Interviewer: The target is a flavin reductase like domain-containing protein.

Target sequence: MSNFFTENIQEGMNYLHKHGAFLTAKAGDITNTMTISWGNIGFQWNRPVFTVLVRKSRYTHDLIEKANEFTVSIPLTDKMKSQLALCGSKSGRDINKLDAANLILCNGKTLSTPVIEDCELHYECKIVYKQEMNSDLLDSDIKASFYGEDDYHTIYVGEIVDCYKIEK

Starting minibinder: KPTLYDVWQYIKENKGDKEMTEKELKEFIKELKEKFGGDIDFDRFVDDLENKYIYENEKGKLVIAPPFNQ

Folding the sequences together gives this model.
């Protein structure tokens, strides 16, 4: 692991919360990126983990169900917020998304799943657990605010096998 | 009592994919405050909207990008 997993948590979570991040998954020759704004970095099962949520309706959900990996690329500036908003607003089945947002995929350091070149902070993750949400267990206000169309997330827990900050 | 979901449905119905100037966006945010400001944490909502859910297109116009894909 290039950096210790706690080294960039505060900055990473601040920008994830403020503007979002790019979640990238690859299955065979197909790669897709979507915007996420929710996630967790922690320590579970004696390993560092990054937990992400993906709605069942999303193209990335189809890919990540077949993949054992994902990457999270977090811009550590305000300069990519328009690109994050655009990527979060379009279907993952529309390949113009990367071109429209001027996003470049590049090789990470450890996994075959690519990262977003222009982002400063990257987490390369191997999936170790997934769980579909049980809607009966959700707080009623959360359910009403985020699940009005019953499009629940699947929770994916990824072991962080590499993480690093690139100065730009 | 309207929920955050109801606010985003209103936005989708009224400004989904519509191009706006900065002035038009400010006017629409004022409209949202008048309609929903008593029923949600509106300051937090506006902060989220401005930081996460607006993109600038190739013409320099602003578009609201609701969180339905997240």
């Amino acid at each position: 692991m290039s950096n210790f997993f706690t080294e960039n948590i505060q900055e990473g979570m601040n920008y994830l919360h403020k503007h979002g991040a790019f979640l990238t998954a690859k299955a065979g020759d197909i790669t897709n990126t979507m915007t996420i704004s929710w996630g967790n970095i922690g320590f579970q099962w004696n390993r560092p983990v990054f937990t992400v949520l993906v709605r069942k309706s999303r193209y990335t959900h189809d890919l990540i169900e077949k993949a054992n990996e994902f990457t999270v690329s977090i811009p550590l500036t305000d300069k990519m917020k328009s690109q994050l908003a655009l990527c979060g607003s379009k279907s993952g089945r529309d390949i113009n998304k990367l071109d429209a947002a001027n996003l470049i995929l590049c090789n990470g350091k450890t996994l075959s799943t690519p990262v977003i070149e222009d982002c400063e902070l990257h987490y390369e993750c191997k999936i170790v657990y997934k769980q579909e949400m049980n809607s009966d267990l959700l707080d009623s206000d959360i359910k009403a605010s985020f699940y009005g169309e019953d499009d629940y997330h699947t929770i994916y827990v990824g072991e962080i096998v590499d993480c690093y900050k690139i100065e730009k | 009592k309207p929920t955050l979901y109801d606010v985003w449905q209103y936005i989708k119905e009224n400004k989904g994919d519509k191009e706006m100037t900065e002035k038009e966006l400010k006017e629409f945010i004022k409209e949202l405050k008048e309609k929903f400001g008593g029923d949600i944490d509106f300051d937090r909502f506006v902060d989220d909207l401005e930081n996460k859910y607006i993109y600038e297109n190739e013409k320099g116009k602003l578009v609201i990008a609701p969180p339905f894909n997240q």

Designer: All structures and binding outcomes here are computed rather than measured.

Interviewer: Is the E50L+K52R+N69L variant a better binder than the starting design?

Designer: No, it's predicted to be far poorer. Originally, the binder's Glu50 in helix 3 grazes target Lys81, while Lys52 lies against Lys18 and His19 and hydrogen-bonds to His17 and Ser37. Binder Asn69, in the tail, hydrogen-bonds to target Arg58, Gly88 and Ser89. Leucine cannot make side-chain hydrogen bonds, but the variant has no reliable placement, so I can't apportion blame. The starting design remains the current lead.

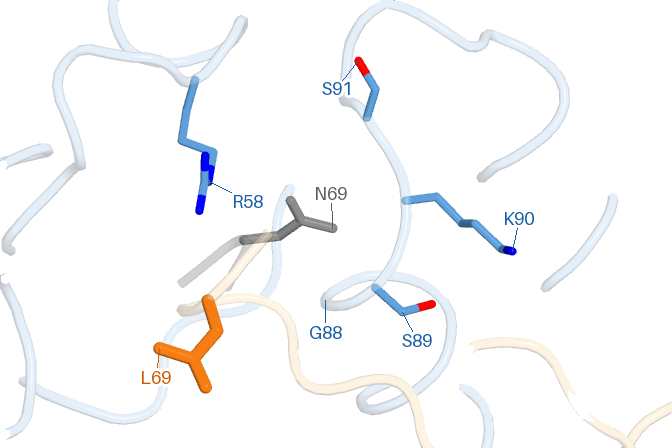
N69L overlaid on the earlier pose near target Arg58, Gly88 and Ser89, with the old side chain gray, the new one orange and target residues blue. Only one of the repeated predictions is pictured each time, with dashes for its possible hydrogen bonds; the text follows the consensus of the predictions, so the two can differ.

Interviewer: What would you expect N51W+K52Y+N69Y to do to binding?

Designer: Probably weaken it greatly. The binder's Asn51, also in helix 3, rests against target Lys18 and His19, with a backbone hydrogen bond to the latter. Bulky aromatics replace it and the polar Lys52 and Asn69, and no dependable complex emerges. Crowding is one possible cause.

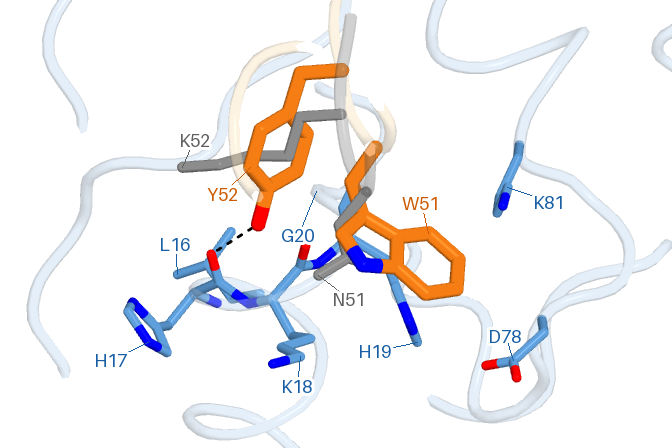
K52Y and N51W near target His17, Lys18 and His19.

Interviewer: How do you rate Y5F?

Designer: Neutral, most likely. The binder's Tyr5, in helix 1, lies against target Ser145, Gly148 and Glu149. Phenylalanine keeps that packing and the backbone hydrogen bond to Ser145, losing only the hydroxyl's bond to Glu149. The hydroxyl therefore seems dispensable, but with no gain the current lead keeps tyrosine.

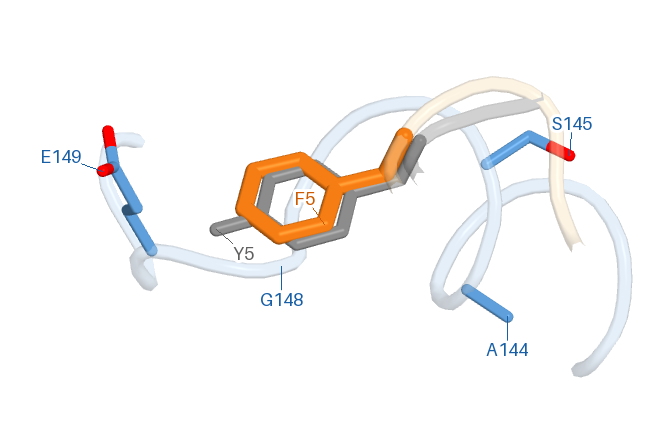
Y5F beside target Ser145, Gly148 and Glu149.

Interviewer: True or false: G38E would favor binding.

Designer: False; predicted binding is about the same. Neither glycine nor glutamate at this position in the binder's helix 2 makes lasting contact with the target. Binder Thr3 gains a hydrogen bond to target Ala144, and binder Gln70 reaches Ile36 and Ser37, without evident benefit. The mutation isn't kept.

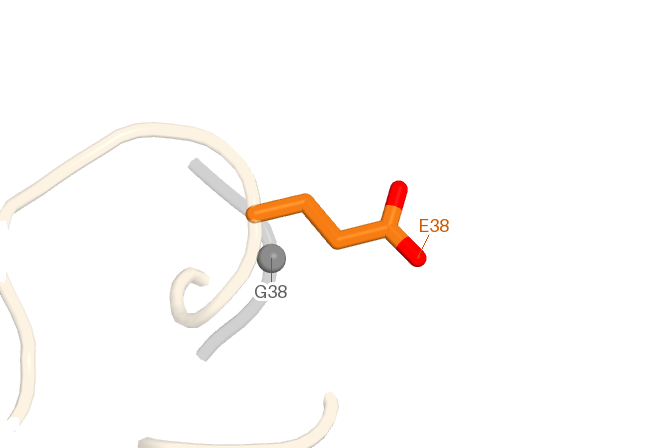
G38E, with no target residue close enough to draw.

Interviewer: If I introduce Y5F+N51W+N69Q, does binding go down?

Designer: Yes, it's predicted to drop sharply, leaving no trustworthy binding arrangement. Y5F is tolerated alone, so suspicion falls on the larger side chains replacing binder Asn51, beside target His19, and Asn69, beside target Arg58. This variant can't separate them.

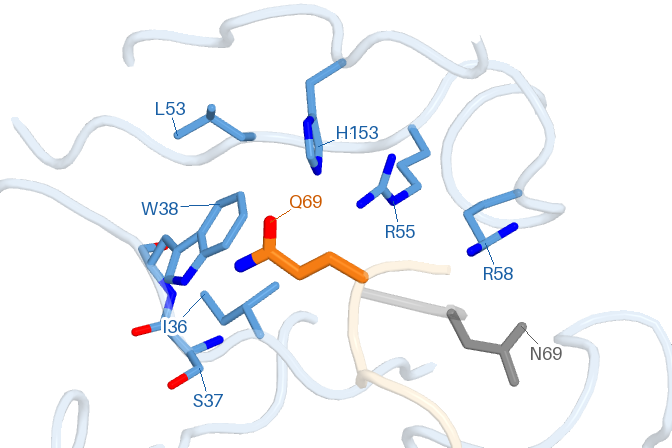
N69Q overlaid on the earlier pose near target Trp38, Arg55, Arg58 and His153.

Interviewer: Is the Q70E variant a better binder than the current lead?

Designer: No, it's modelled as poorer. Gln70, the binder's last residue, hydrogen-bonds through its backbone to target Arg55 and His153. Glutamate keeps the Arg55 bond, loses His153, and packs and hydrogen-bonds with Ser37 and Trp38. Other contacts shift too, with binder Tyr55 leaving target Leu86. Perhaps an extra negative charge is costly to shield from water here.

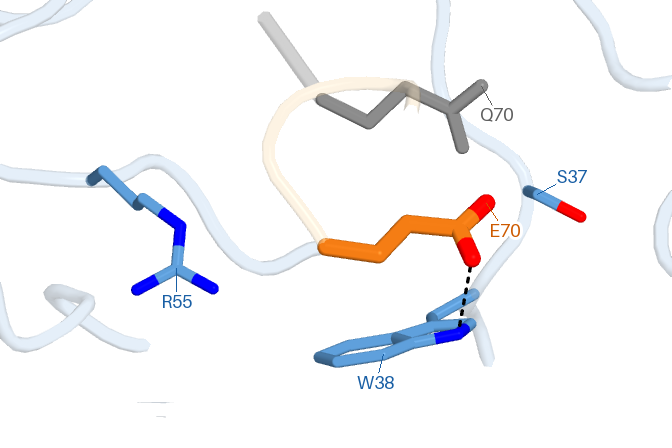
Q70E near target Ser37, Trp38 and Arg55, with the old binder overlaid on the new pose.

Interviewer: What should T3S+A65I+Q70L do to binding strength?

Designer: Probably weaken it severely. These are all binder loop positions: Thr3 touches target Ala144, Ala65 touches Ala85, and Gln70 sits by Arg55. The mutations remove a methyl, add branched bulk and replace an amide with hydrocarbon, respectively. The prediction can't place the variant with confidence, so the cause stays open.

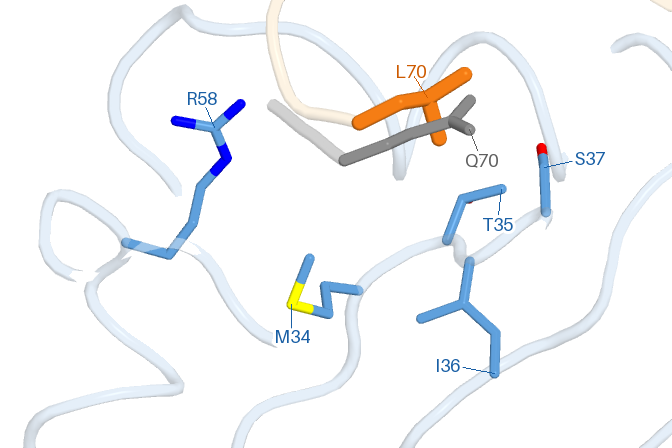
Q70L near target Met34, Ile36, Ser37 and Arg58.

Interviewer: What's your verdict on N51H?

Designer: Very harmful, most likely. Like asparagine, the binder's new histidine touches target Lys18 and hydrogen-bonds through its backbone to His19, but it no longer nestles against His19. Binder Gln70 gains a bond to target Ser37. A rigid ring may fit position 51 less well than a small amide, though these modest changes don't explain so large a drop.

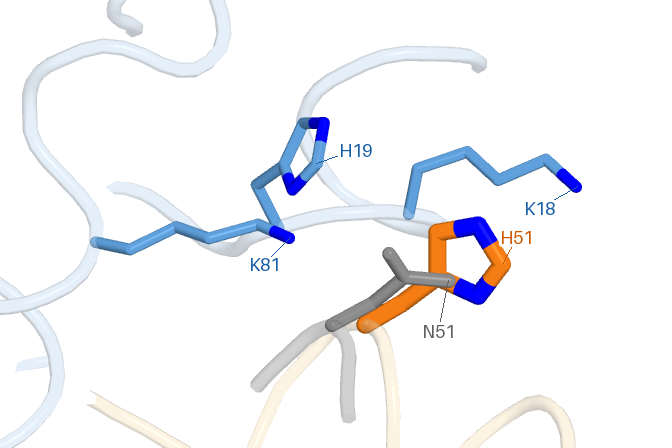
N51H beside target Lys18, His19 and Lys81.

Interviewer: True or false: Y5H would favor binding.

Designer: False; it's predicted to disfavor binding. The binder's histidine only brushes target Ser145, giving up tyrosine's hydrogen bonds and its packing against Gly148 and Glu149. New tail contacts with target Thr35, Ser37 and Ser89 don't compensate. Since phenylalanine is tolerated, I infer that this patch prefers a larger, less polar ring.

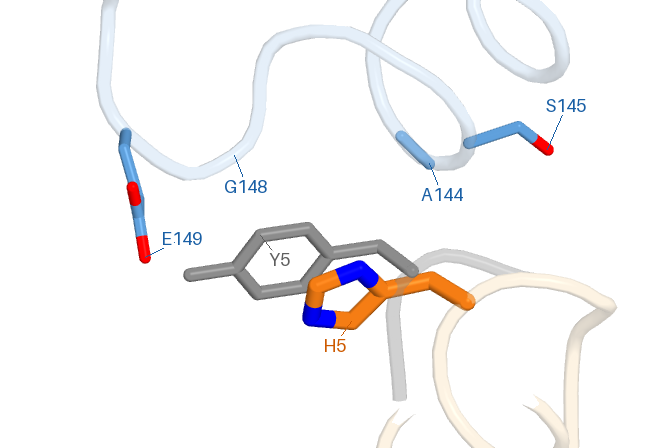
Y5H beside target Ser145, Gly148 and Glu149.

Interviewer: With N51D+A65S+N69M, does binding fall?

Designer: Yes, steeply in the prediction, and the binder finds no convincing position. It acquires a charge beside target Lys18 and His19 and a hydroxyl against nonpolar Ala85, and loses the amide that bonds to the backbone of Gly88 and Ser89. Any of these could contribute.

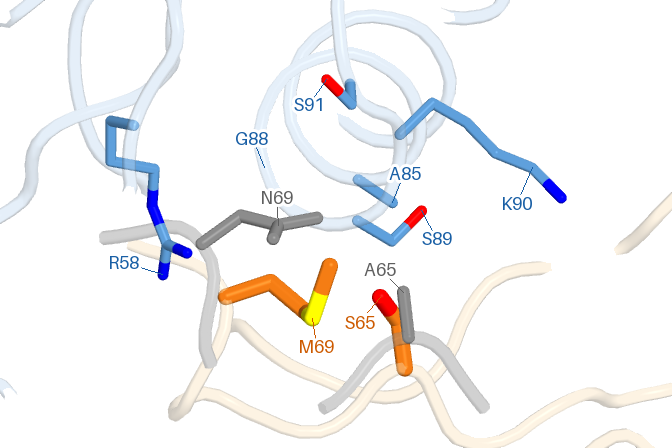
N69M and A65S near target Arg58, Ala85, Gly88 and Ser89.

Interviewer: Does N69E make a better binder than the current lead?

Designer: No, they're predicted to be on par. The binder's glutamate gives up asparagine's hydrogen bonds to target Arg58, Gly88 and Ser89. Instead it lies against Met34 and Arg58, with a backbone bond to His153, while binder Gln70 meets target Ile36. The tail apparently has a comparable alternative arrangement, so losing Asn69 needn't explain the earlier drops. The current lead stands.

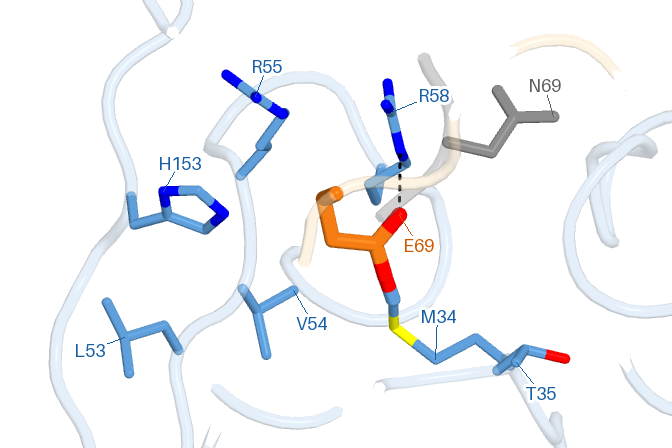
N69E near target Met34, Arg58 and His153, with the old binder overlaid on the new pose.

Interviewer: What do you expect from L4I+Y55F+A65F?

Designer: Probably much weaker binding. In the binder's helix 1, Leu4 rests on target Phe146, whereas isoleucine just skims Ser145. In its first strand, Tyr55 covers target Ser82, Ala85 and Leu86, but phenylalanine retains only Ser82. The new Phe65 spreads over target Ala85, Leu86 and Ser89. It may be displacing residue 55, though the lost Phe146 contact could matter as much.

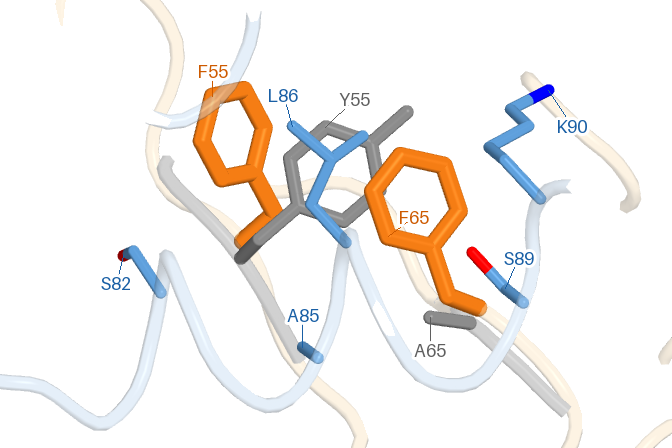
Y55F and A65F near target Ser82, Ala85, Leu86 and Ser89.

Interviewer: How would you rate Q9Y+E56D+F68M?

Designer: Strongly harmful, most likely. In the current lead, binder Gln9 in helix 1 only grazes target Glu149, and Phe68 in the tail grazes Arg55 and Arg58. The binder's strand residue Glu56 makes a backbone hydrogen bond to target Ser82. Aspartate is less suited to strands, but with no credible complex to inspect, that's only a guess.

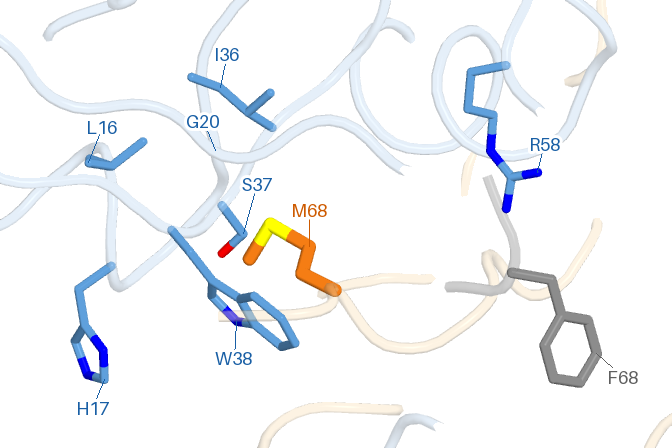
F68M overlaid on the earlier pose near target Ile36, Ser37, Trp38 and Arg58.

Interviewer: True or false: Q70N would favor binding.

Designer: False; computed binding is essentially unaffected. The binder's shorter amide tucks against target Ile36, Trp38 and Leu53 and hydrogen-bonds to the backbone there, while its own backbone bonds to Arg55 and Arg58. The rest of the tail gains contacts too, but binder Asn51 loses its packing with target His19, and Tyr55 with Leu86. Gains and losses may cancel, and Gln70 stays.

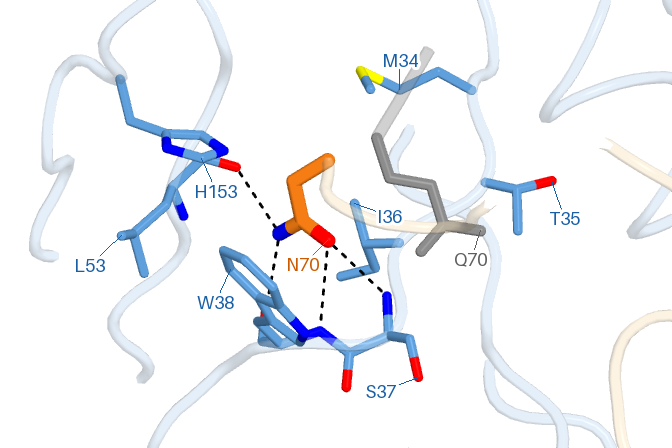
Q70N near target Ile36, Ser37, Trp38 and Leu53.

Interviewer: If I introduce P2K+K30E+E50Y, does binding go down?

Designer: No, it's predicted to go up, and this variant becomes the current lead. Binder positions 2, in the opening loop, and 30, in helix 2, have no persistent target contact before or after. Tyr50 only brushes target Lys81, as glutamate does. The new contacts are in the tail, where Phe68 settles against target Arg58 and Ser91, and Asn69 hydrogen-bonds to the backbone of Leu53. The effect seems indirect, and no single mutation can take the credit.

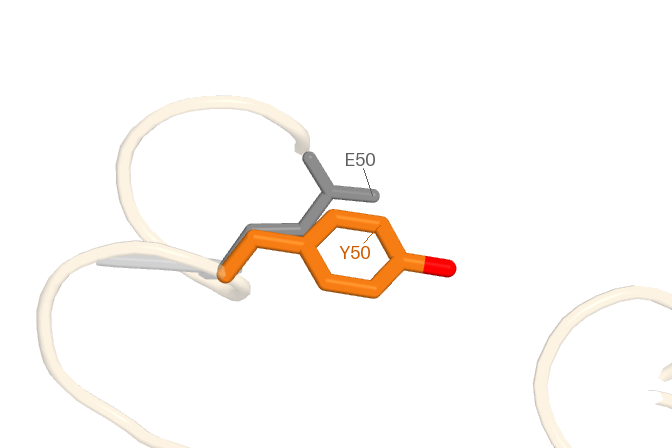
E50Y, with no target residue close enough to draw.

Interviewer: Is the F68W variant a better binder than the current lead?

Designer: No, it's expected to be poorer. Besides touching target Arg58 and Ser91, binder Phe68 now makes backbone hydrogen bonds to Arg55 and Gly88. Tryptophan trades all this for bonds to Arg58 and Ser89, and neighboring Asn69 loses its bonds to target Leu53 and Arg55. The larger ring may push the tail out of place.

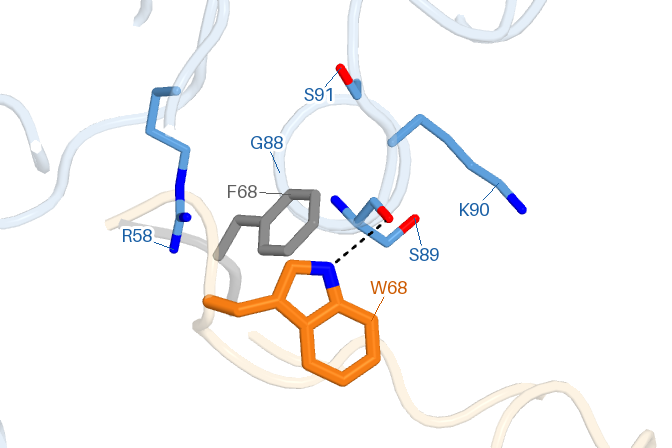
F68W near target Arg58, Gly88, Ser89 and Ser91.

Interviewer: What would K52A do to binding, if anything?

Designer: Probably weaken it drastically; the model no longer settles on a reliable complex. The binder's Lys52 lays its long chain against target Lys18 and His19 and hydrogen-bonds to Ser37. Alanine has neither the reach nor the amino group. Because this mutation comes alone, it's good evidence that the lysine anchors the predicted interface.

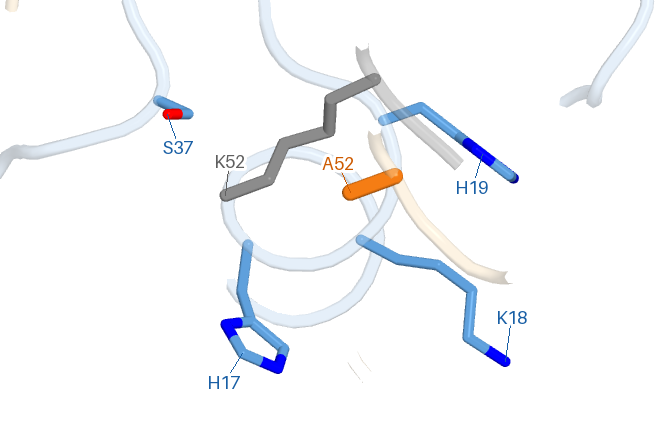
K52A near target His17, Lys18, His19 and Ser37.

Interviewer: How do you rate D17E+N51H+P66L?

Designer: Very harmful, most likely. The binder's loop residue Asp17 forms a salt bridge with target Lys90, which the longer glutamate loses, merely skimming Ser89. His51 keeps asparagine's contacts this time, and Leu66 in the tail grazes target Gly88 and Ser89 as proline does. Despite some new contacts, binder Glu56 loses its bond to target Ser82, and Asn69 loses bonds to Leu53 and Arg55. N51H is unfavorable alone in the starting design, so I can't pin this on the salt bridge.

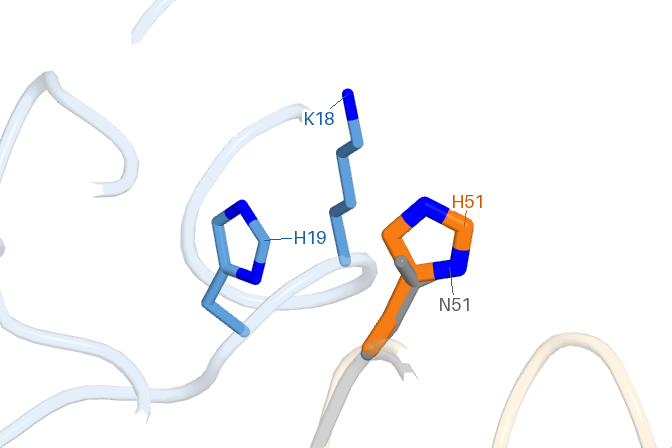
N51H beside target Lys18 and His19.

Interviewer: True or false: F68L would favor binding.

Designer: True, according to the prediction, and it becomes the current lead. The binder's leucine keeps phenylalanine's contacts with target Arg58 and Ser91 and the backbone bond to Gly88. It gives up the Arg55 bond but also fits against Ser89 and Lys90, while binder Gln70 gains a bond to target Ser37. With tryptophan faring worse, I infer that a compact hydrophobic side chain suits this loop better than a broad ring.

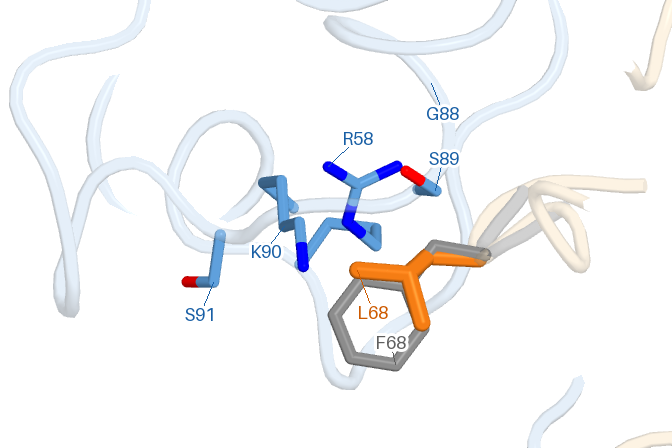
F68L near target Arg58, Gly88, Ser89, Lys90 and Ser91.

Interviewer: Which design is best overall?

Designer: The one carrying P2K+K30E+E50Y+F68L. It's predicted to bind far better than the starting design, with a confidently modelled interface.

Final sequence: KKTLYDVWQYIKENKGDKEMTEKELKEFIEELKEKFGGDIDFDRFVDDLYNKYIYENEKGKLVIAPPLNQ

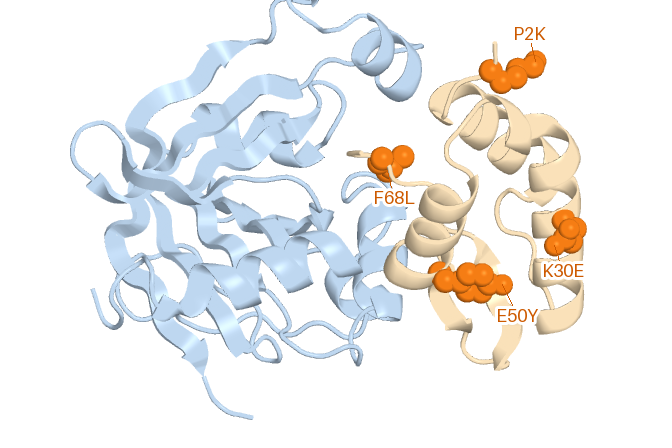
The final complex, with the target pale blue, the binder pale orange and side chains that differ from the start as orange spheres.

Interviewer: So what does this target want from a binder?

Designer: The predictions favor lysine at binder position 52, reaching past target Lys18 and His19 to Ser37, with asparagine beside it at 51. They favor tyrosine or phenylalanine at 5, against target Ser145, Gly148 and Glu149, and leucine at 68, between Arg58 and the loop from Gly88 to Ser91. Polar residues at 69 and 70 hydrogen-bond around target Arg55, with some latitude: in the starting design, glutamate is tolerated at 69 and asparagine at 70.

The best model also keeps binder Thr3 and Leu4 on target Ala144 and Phe146, Asp17 paired with Lys90, and Tyr55, Glu56 and Ala65 along the helix bearing Ser82, Ala85 and Leu86. These change only in combinations, so their individual importance is uncertain. Likewise, Lys2, Glu30 and Tyr50 are supported only as a group.

The predictions argue against alanine at 52, histidine at 5 or 51, tryptophan at 68 and glutamate at 70. Every variant that changes several established contact residues at once also fares far worse. What they favor is keeping those contacts while refining the fit of the binder's tail.